The target was a MORN repeat variant from Candidatus Izimaplasma bacterium HR2.

Target sequence: MKLKGIDLIGEYTIKYFDDYLEILDENNNRIYYENSYDYWTKREYDECNNEIYFENSDKYWFRKEFDKNNNQIYFEDSDRFWIKREFDKNNNEIYYENSRGIIIGNRPKEVKQYTVAELEKLLNQKIEIIAES

Starting minibinder sequence: MKEKYEKEKKEIEAAMDKLGYTTKEFGEKLEELDGLINQIGGPIFEASSEEEQKERLKLIEQLLKELREIYERLKKKFQ

This is the structural model for those sequences.
């Protein structure tokens, strides 16, 4: 069977319904959907079964990134819309920023910035800053 | 309050997933909604004024309403 939006290789489960079909991966994640109206979607998942990619027949796509605790830290779509998030050690969202200019919260602690003179005074010694390549 | 909105978001998300269809409008609104809900009771939300907290809750409710309207429109398309 030739699918409108995907070429399949490997092991999959296909479910047929009256007006649409679904294809599942080995973890029962839906990786493909197609209906009788020429609409399709496809999705990709990471090893923790988080959705990391989506695309449909209307040329819309998005992608997501997750941290080690499965918090969503990044979203981007085909319209240049993006969201960045940061979480603390207790998985509380502490920073949110998006491409429409909304910024909420504070970024994680930044290293304090010093001039060389300030740092020499603090350390009571001369220092030299060298470049790395 | 957070649990109420999480439940409502999960319900509309599950309903749309059963349809097997989504749009740019739904996807972007869902992501914005998720961010706002996750902040309830957290450090960002608690640091904001009472007025700001109320405005964020109103925005959450408006996004939920808009997501339901998108769902109902698409549901009719597939009947």
């Amino acid at each position: 069977m030739k699918l409108k939006g995907i070429d399949l290789i490997g092991e999959y489960t296909i479910k047929y319904f009256d007006d649409y079909l679904e294809i599942l991966d080995e973890n029962n994640n839906r990786i493909y959907y197609e209906n009788s109206y020429d609409y399709w979607t496809k999705r990709e998942y990471d090893e923790c079964n988080n959705e990391i990619y989506f695309e449909n027949s209307d040329k819309y796509w998005f992608r997501k990134e997750f941290d080690k605790n499965n918090n969503q830290i990044y979203f981007e779509d085909s319209d240049r819309f993006w969201i960045k998030r940061e979480f603390d050690k207790n998985n509380n969202e502490i920073y949110y920023e998006n491409s429409r200019g909304i910024i909420i919260g504070n970024r994680p602690k930044e290293v304090k910035q010093y001039t060389v003179a300030e740092l020499e005074k603090l350390l009571n010694q001369k220092i030299e800053i060298i470049a790395e390549s | 309050m957070k649990e109420k909105y999480e439940k409502e978001k999960k319900e509309i998300e599950a309903a749309m997933d059963k349809l097997g269809y989504t749009t740019k409008e739904f996807g972007e609104k869902l992501e914005e909604l998720d961010g706002l809900i996750n902040q309830i009771g957290g450090p960002i939300f608690e640091a904001s004024s009472e007025e700001e907290q109320k405005e964020r809750l109103k925005l959450i409710e408006q996004l939920l309403k808009e997501l339901r309207e998108i769902y109902e429109r698409l549901k009719k398309k597939f009947q």

All structures and changes in binding described here were predicted by computation; none was measured.

Round 1 changed Y to F at position 21, in a loop of the binder, and performed on a par with the starting design in silico. Either ring lay against target Y39, suggesting that the hydroxyl added little here. Binder E28 lost contact with target D77, and the starting design remained the incumbent.

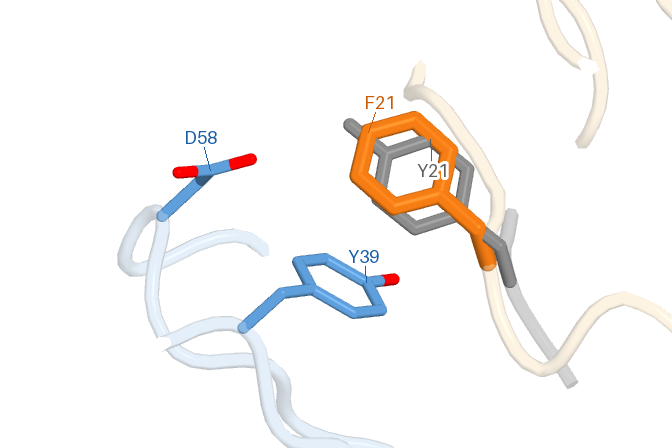
Y to F at position 21 with target Y39 and D58; in all close-ups the old side chain is gray, the new one orange and target residues blue. Each close-up shows one of several predicted models, with close polar atoms joined by dashes; only those that persist from model to model count as bonds in the text.

In round 2, Y to S at position 21 was neither favored nor disfavored by the calculation. The serine still touched target Y39 and hydrogen-bonded to it, perhaps compensating for the missing ring. The incumbent stayed.

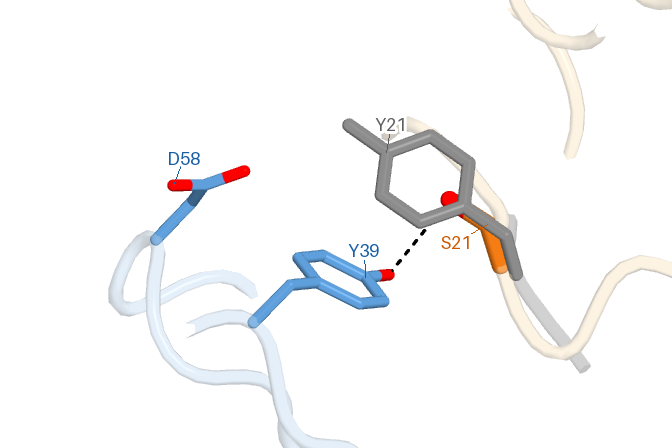
Y to S at position 21, with target Y39 and D58.

Round 3 combined L to P at position 19 with E to M at position 31, and underperformed by a wide margin in silico. In the incumbent, the backbone of L19, in helix 1, hydrogen-bonded to target Y33. E31, in helix 2, formed salt bridges with target K64 and R85, hydrogen-bonded to Q72 and rested against F75. The variant could not be placed reliably and was dropped. Proline can distort a helix and methionine cannot form salt bridges, so either mutation could have been responsible.

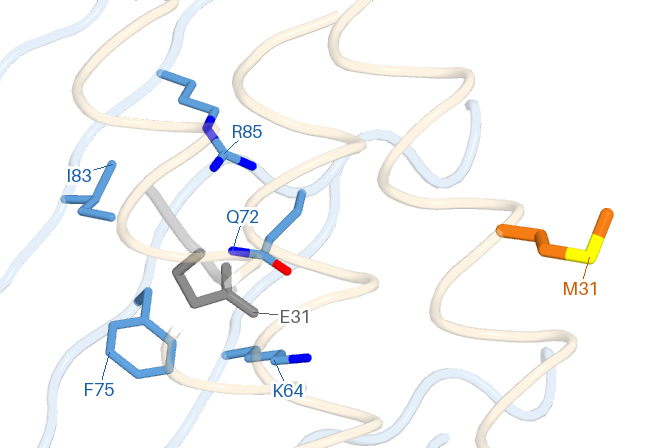
E to M at position 31, overlaid on the earlier design's pose, with target K64, Q72, F75, I83 and R85.

Round 4, L to V at position 19, left predicted binding about level and was not kept. The valine only grazed target Y33, without the backbone hydrogen bond, which therefore seemed dispensable.

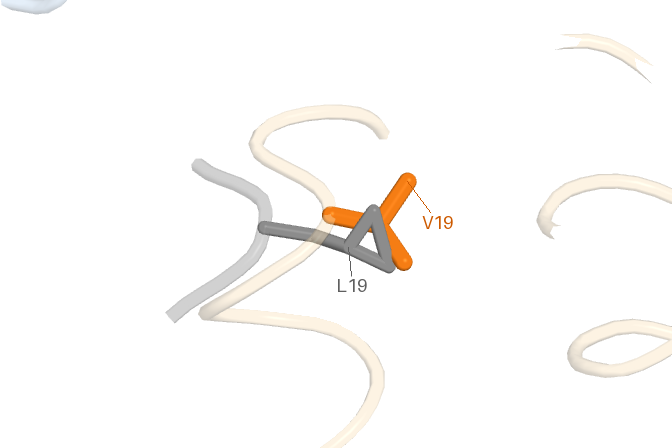
L to V at position 19, with no target residue near enough to be drawn.

For round 5, G to Y at position 20 made no clear difference to the calculation. The loop glycine had scarcely reached the target, whereas the tyrosine met target Y20, E22, R30 and Y33 and hydrogen-bonded to E22. Binder R56 gained contact with target I104, but binder E31 lost its salt bridge to R85, possibly offsetting the gains. The incumbent was retained.

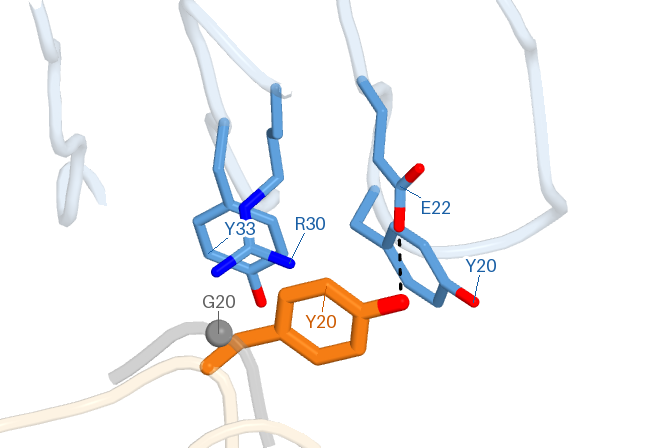
G to Y at position 20, with target Y20, E22, R30 and Y33.

Round 6 introduced D to Q at position 34 and matched the incumbent in silico without replacing it. Removing this helix 2 charge cost a salt bridge with target R85. Binder N38 gained a hydrogen bond to target E93, which may have balanced the loss.

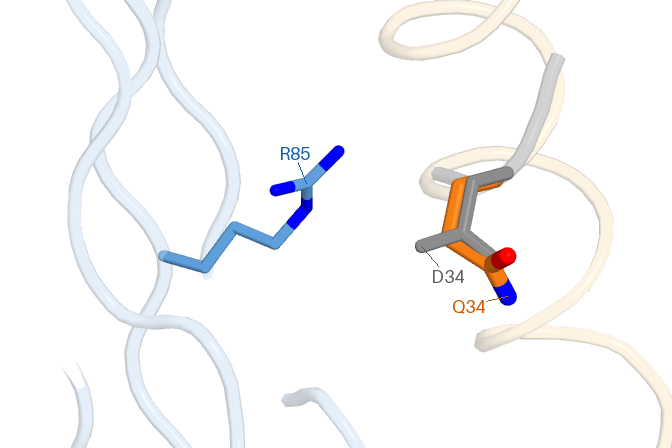
D to Q at position 34, with target R85.

In round 7, E to W at position 31 was disfavored by the calculation and discarded. The binding mode became uncertain, leaving no trustworthy new contacts. A bulky, neutral indole was presumably a poor substitute for a carboxylate between target K64 and R85.

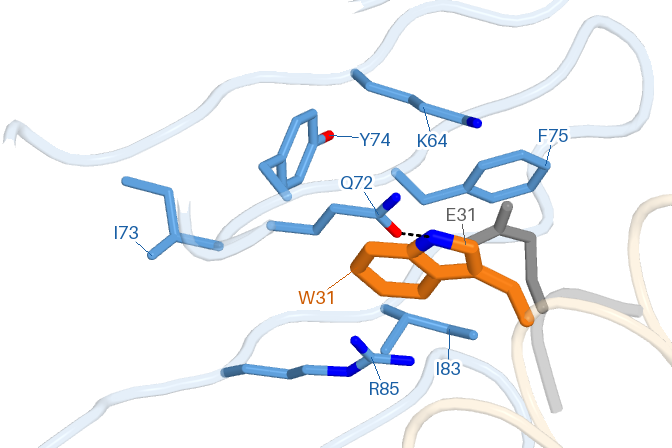
E to W at position 31, with target residues including K64, Q72, F75 and R85.

Round 8 paired D to Y at position 17 with E to K at position 31; the pair underperformed in silico and was set aside. D17, in helix 1, had formed a salt bridge and a backbone hydrogen bond with target R30. Both mutations thus removed acids facing basic target residues, but no dependable complex emerged, and this round could not separate their effects.

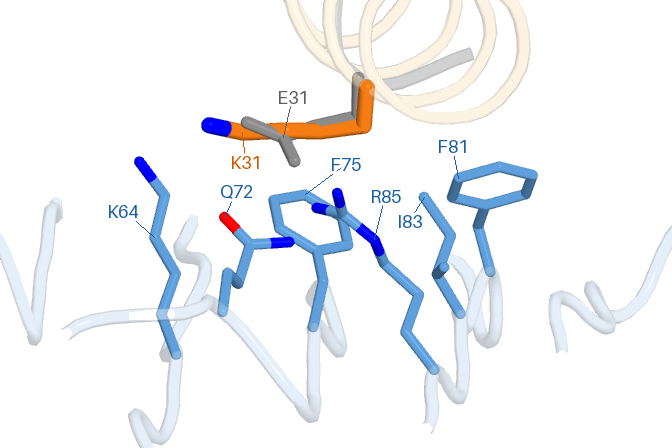
E to K at position 31, with target residues including K64, Q72, F75 and R85.

Round 9 tested E to K at position 31 alone, which the calculation strongly disfavored. Placement was again unreliable, and the mutation was rejected. Lysine would put a positive charge beside target K64 and R85. Together with the tryptophan result, this suggested that the site needed its acid.

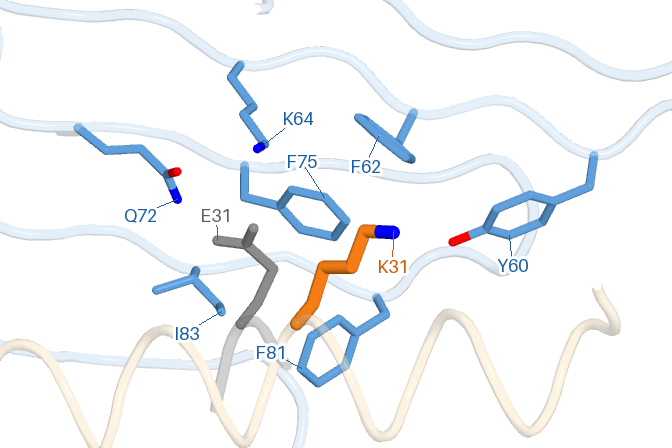
E to K at position 31, with target residues including K64, Q72 and F75.

Round 10 made two mutations, E to D at position 28 and F to M at position 78, and underperformed the incumbent in silico. E28, in helix 2, had touched target F81 and formed a salt bridge with R100, despite lying near the acidic D77 and D79. F78, in helix 4, had leaned on target Y37. A shorter acid might miss R100, and methionine lacks the ring, but the variant's orientation was too uncertain to implicate either. Neither was kept.

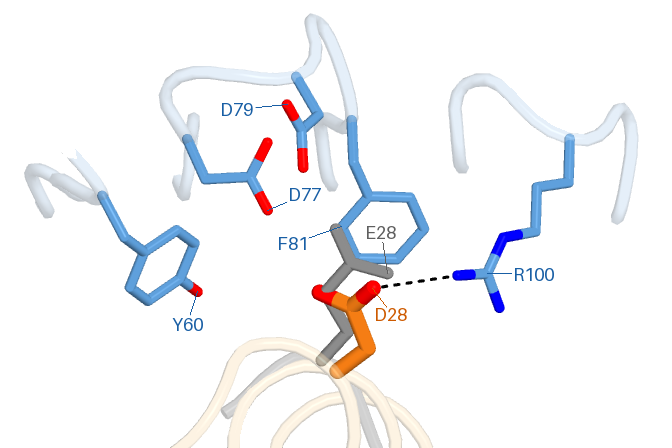
E to D at position 28, with target Y60, D77, D79, F81 and R100.

With I to V at position 44, round 11 was indistinguishable from the incumbent in the calculation. This helix 3 residue kept its contacts with target I94, I104 and G105, so a smaller branched hydrophobe apparently sufficed. Isoleucine was retained.

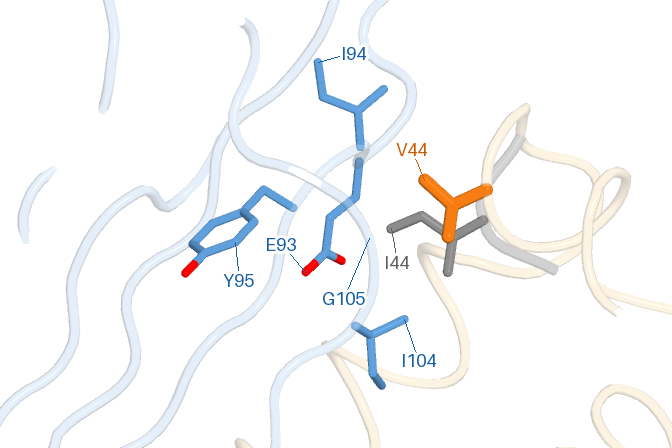
I to V at position 44, with target E93, I94, Y95, I104 and G105.

Round 12, Y to N at position 21, also came out level in silico. The asparagine left target Y39 for T41 and a hydrogen bond to N56, while binder T22 lost its backbone hydrogen bond to Y39. The exchange appeared even, and the incumbent stood.

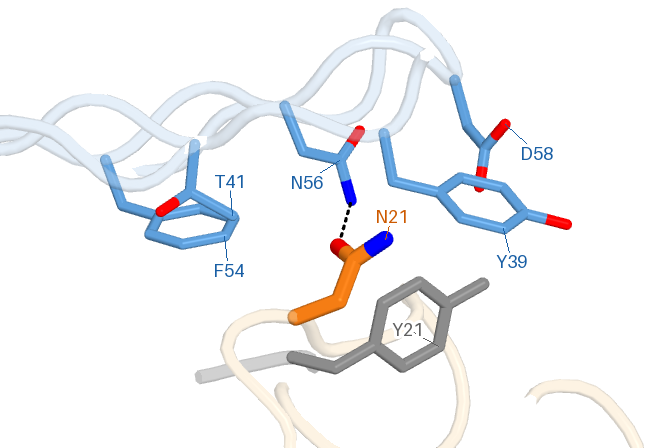
Y to N at position 21, with target Y39, T41, F54, N56 and D58.

In round 13, E to V at position 32 produced no appreciable predicted change and was not adopted. In this model the helix 2 glutamate only skirted target I83, Y96 and R100, and the valine was similarly marginal to F81, I83 and Y96.

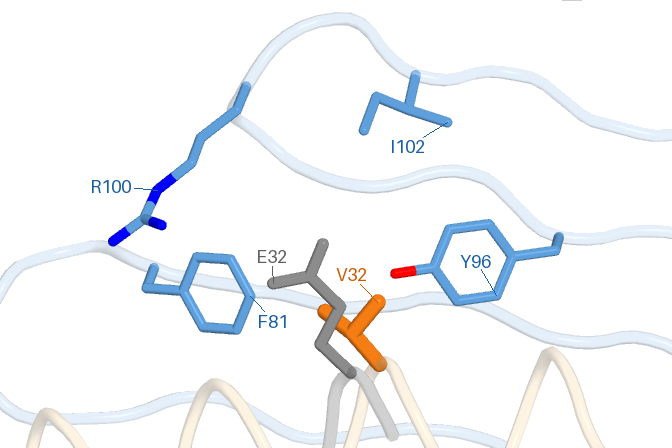
E to V at position 32, with target F81, Y96, R100 and I102.

Round 14 changed Y to W at position 21 and outperformed the starting design in silico, becoming the incumbent. Tryptophan lay against target Y39, as tyrosine had. Its broader ring may have covered that residue better, but the contacts alone did not explain the gain, and much smaller residues had carried no predicted penalty.

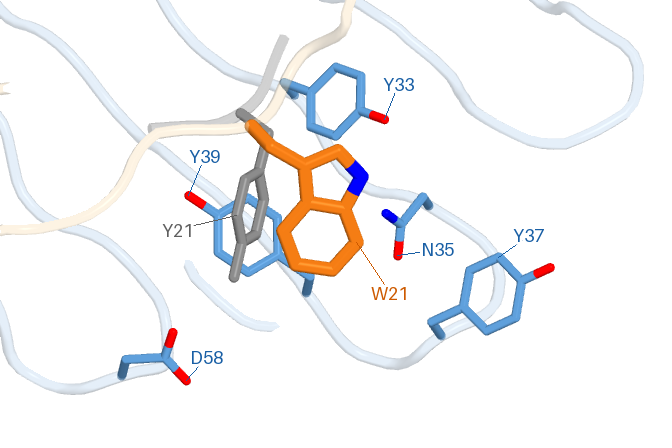
Y to W at position 21, with target Y33, N35, Y37, Y39 and D58.

Round 15 joined L to R at position 19 with E to S at position 32, a combination disfavored by the calculation. In the new incumbent, L19 hardly reached target Y33, while E32 touched F81 and formed a salt bridge with R100. The variant had no well-defined placement and was dropped. Losing that bridge may have mattered, although valine had been tolerated at position 32 earlier, and the arginine could equally have been responsible.

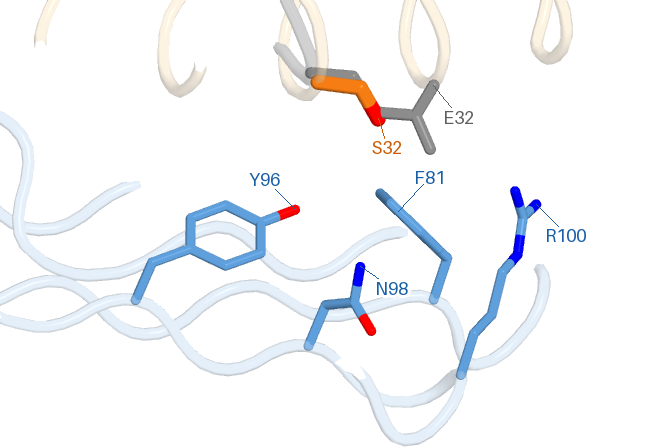
E to S at position 32, with target F81, Y96, N98 and R100.

In round 16, G to A at position 35 outperformed the incumbent by a large margin in silico and replaced it. The glycine had made only glancing contact, whereas alanine settled against target R85 and Y96. Its methyl group plausibly filled a small gap, and alanine's greater helix propensity may have steadied helix 2. Binder N38 gained a hydrogen bond to target E93 and binder R56 reached I104, while binder E31 lost its backbone hydrogen bond to R85 and binder E32 left F81.

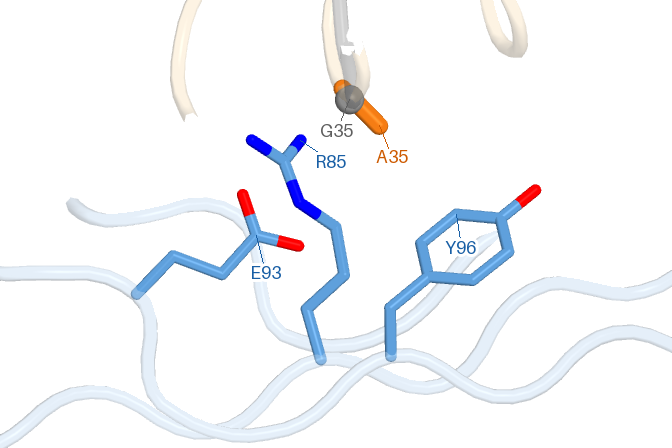
G to A at position 35, with target R85, E93 and Y96.

Round 17 combined W to Y at position 21 with Q to W at position 39; it was favored by the calculation and became the incumbent. The restored Y21 lay against target Y39 and hydrogen-bonded to D58. Binder W39, in helix 2, preserved the glutamine's hydrogen bond to target E93 and extended onto Y96 and I104, as suits an indole with a polar NH and a broad nonpolar face. Binder P43 and I44 gained contact with target I94 and Y95, respectively, while A35 lost R85 and R56 lost I104. W39 was a plausible source of the gain, but was never tested alone.

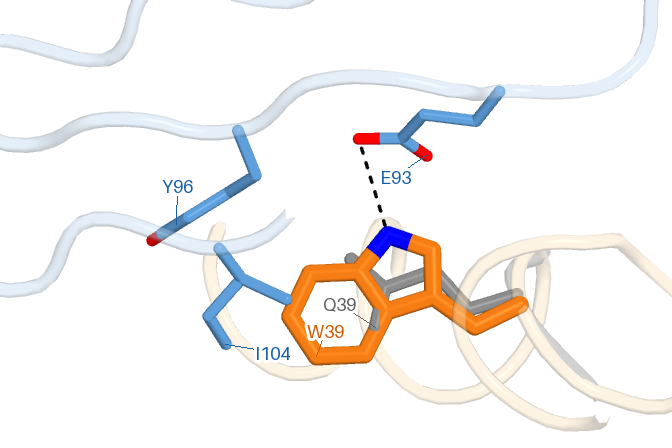
Q to W at position 39, with target E93, Y96 and I104.

Round 18, T to E at position 22, tied with the incumbent in silico and was not kept. This loop residue still touched target F54, and added a salt bridge with R43 and backbone hydrogen bonds to Y39 and N56. The cost of desolvating and ordering a glutamate may have cancelled these gains.

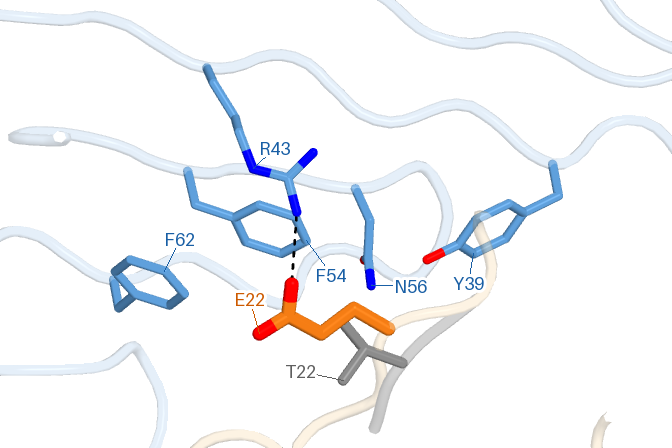
T to E at position 22, with target Y39, R43, F54, N56 and F62.

The best design overall came from round 17. It differed from the start by G to A at position 35 and Q to W at position 39, far outperformed it in silico, and had a confidently predicted interface.

Final sequence: MKEKYEKEKKEIEAAMDKLGYTTKEFGEKLEELDALINWIGGPIFEASSEEEQKERLKLIEQLLKELREIYERLKKKFQ

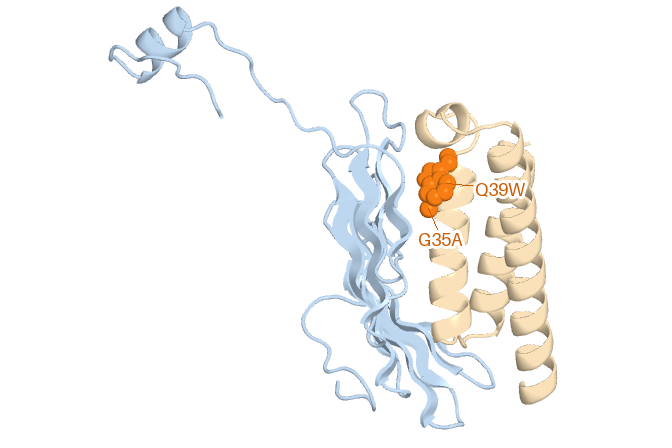
The final complex, with the target pale blue, the binder pale orange and side chains differing from the start as orange spheres.

Overall, the predictions favored a binder whose helix 2 carried much of the interface. They favored glutamate at position 31, beside target K64, Q72 and F75; alanine at 35, against target Y96; and, less certainly, tryptophan at 39, spanning target E93, Y96 and I104. Binder P43 and a branched hydrophobe at 44 covered the patch around target I94. Further salt bridges joined binder D17 to target R30 and R43, K24 to D79, E28 and E32 to R100, and D34 to R85, although the acids at 32 and 34 were individually replaceable in the starting design. Position 21 accepted varied side chains, with tryptophan preferred in the single substitutions and tyrosine serving alongside W39. Extra contacts at positions 20 and 22 brought no predicted benefit. The calculations argued most clearly against a basic or bulky neutral residue at 31 and glycine at 35. Proline or arginine at 19, aspartate at 28, serine at 32 and methionine at 78 were suspect only as members of disfavored pairs.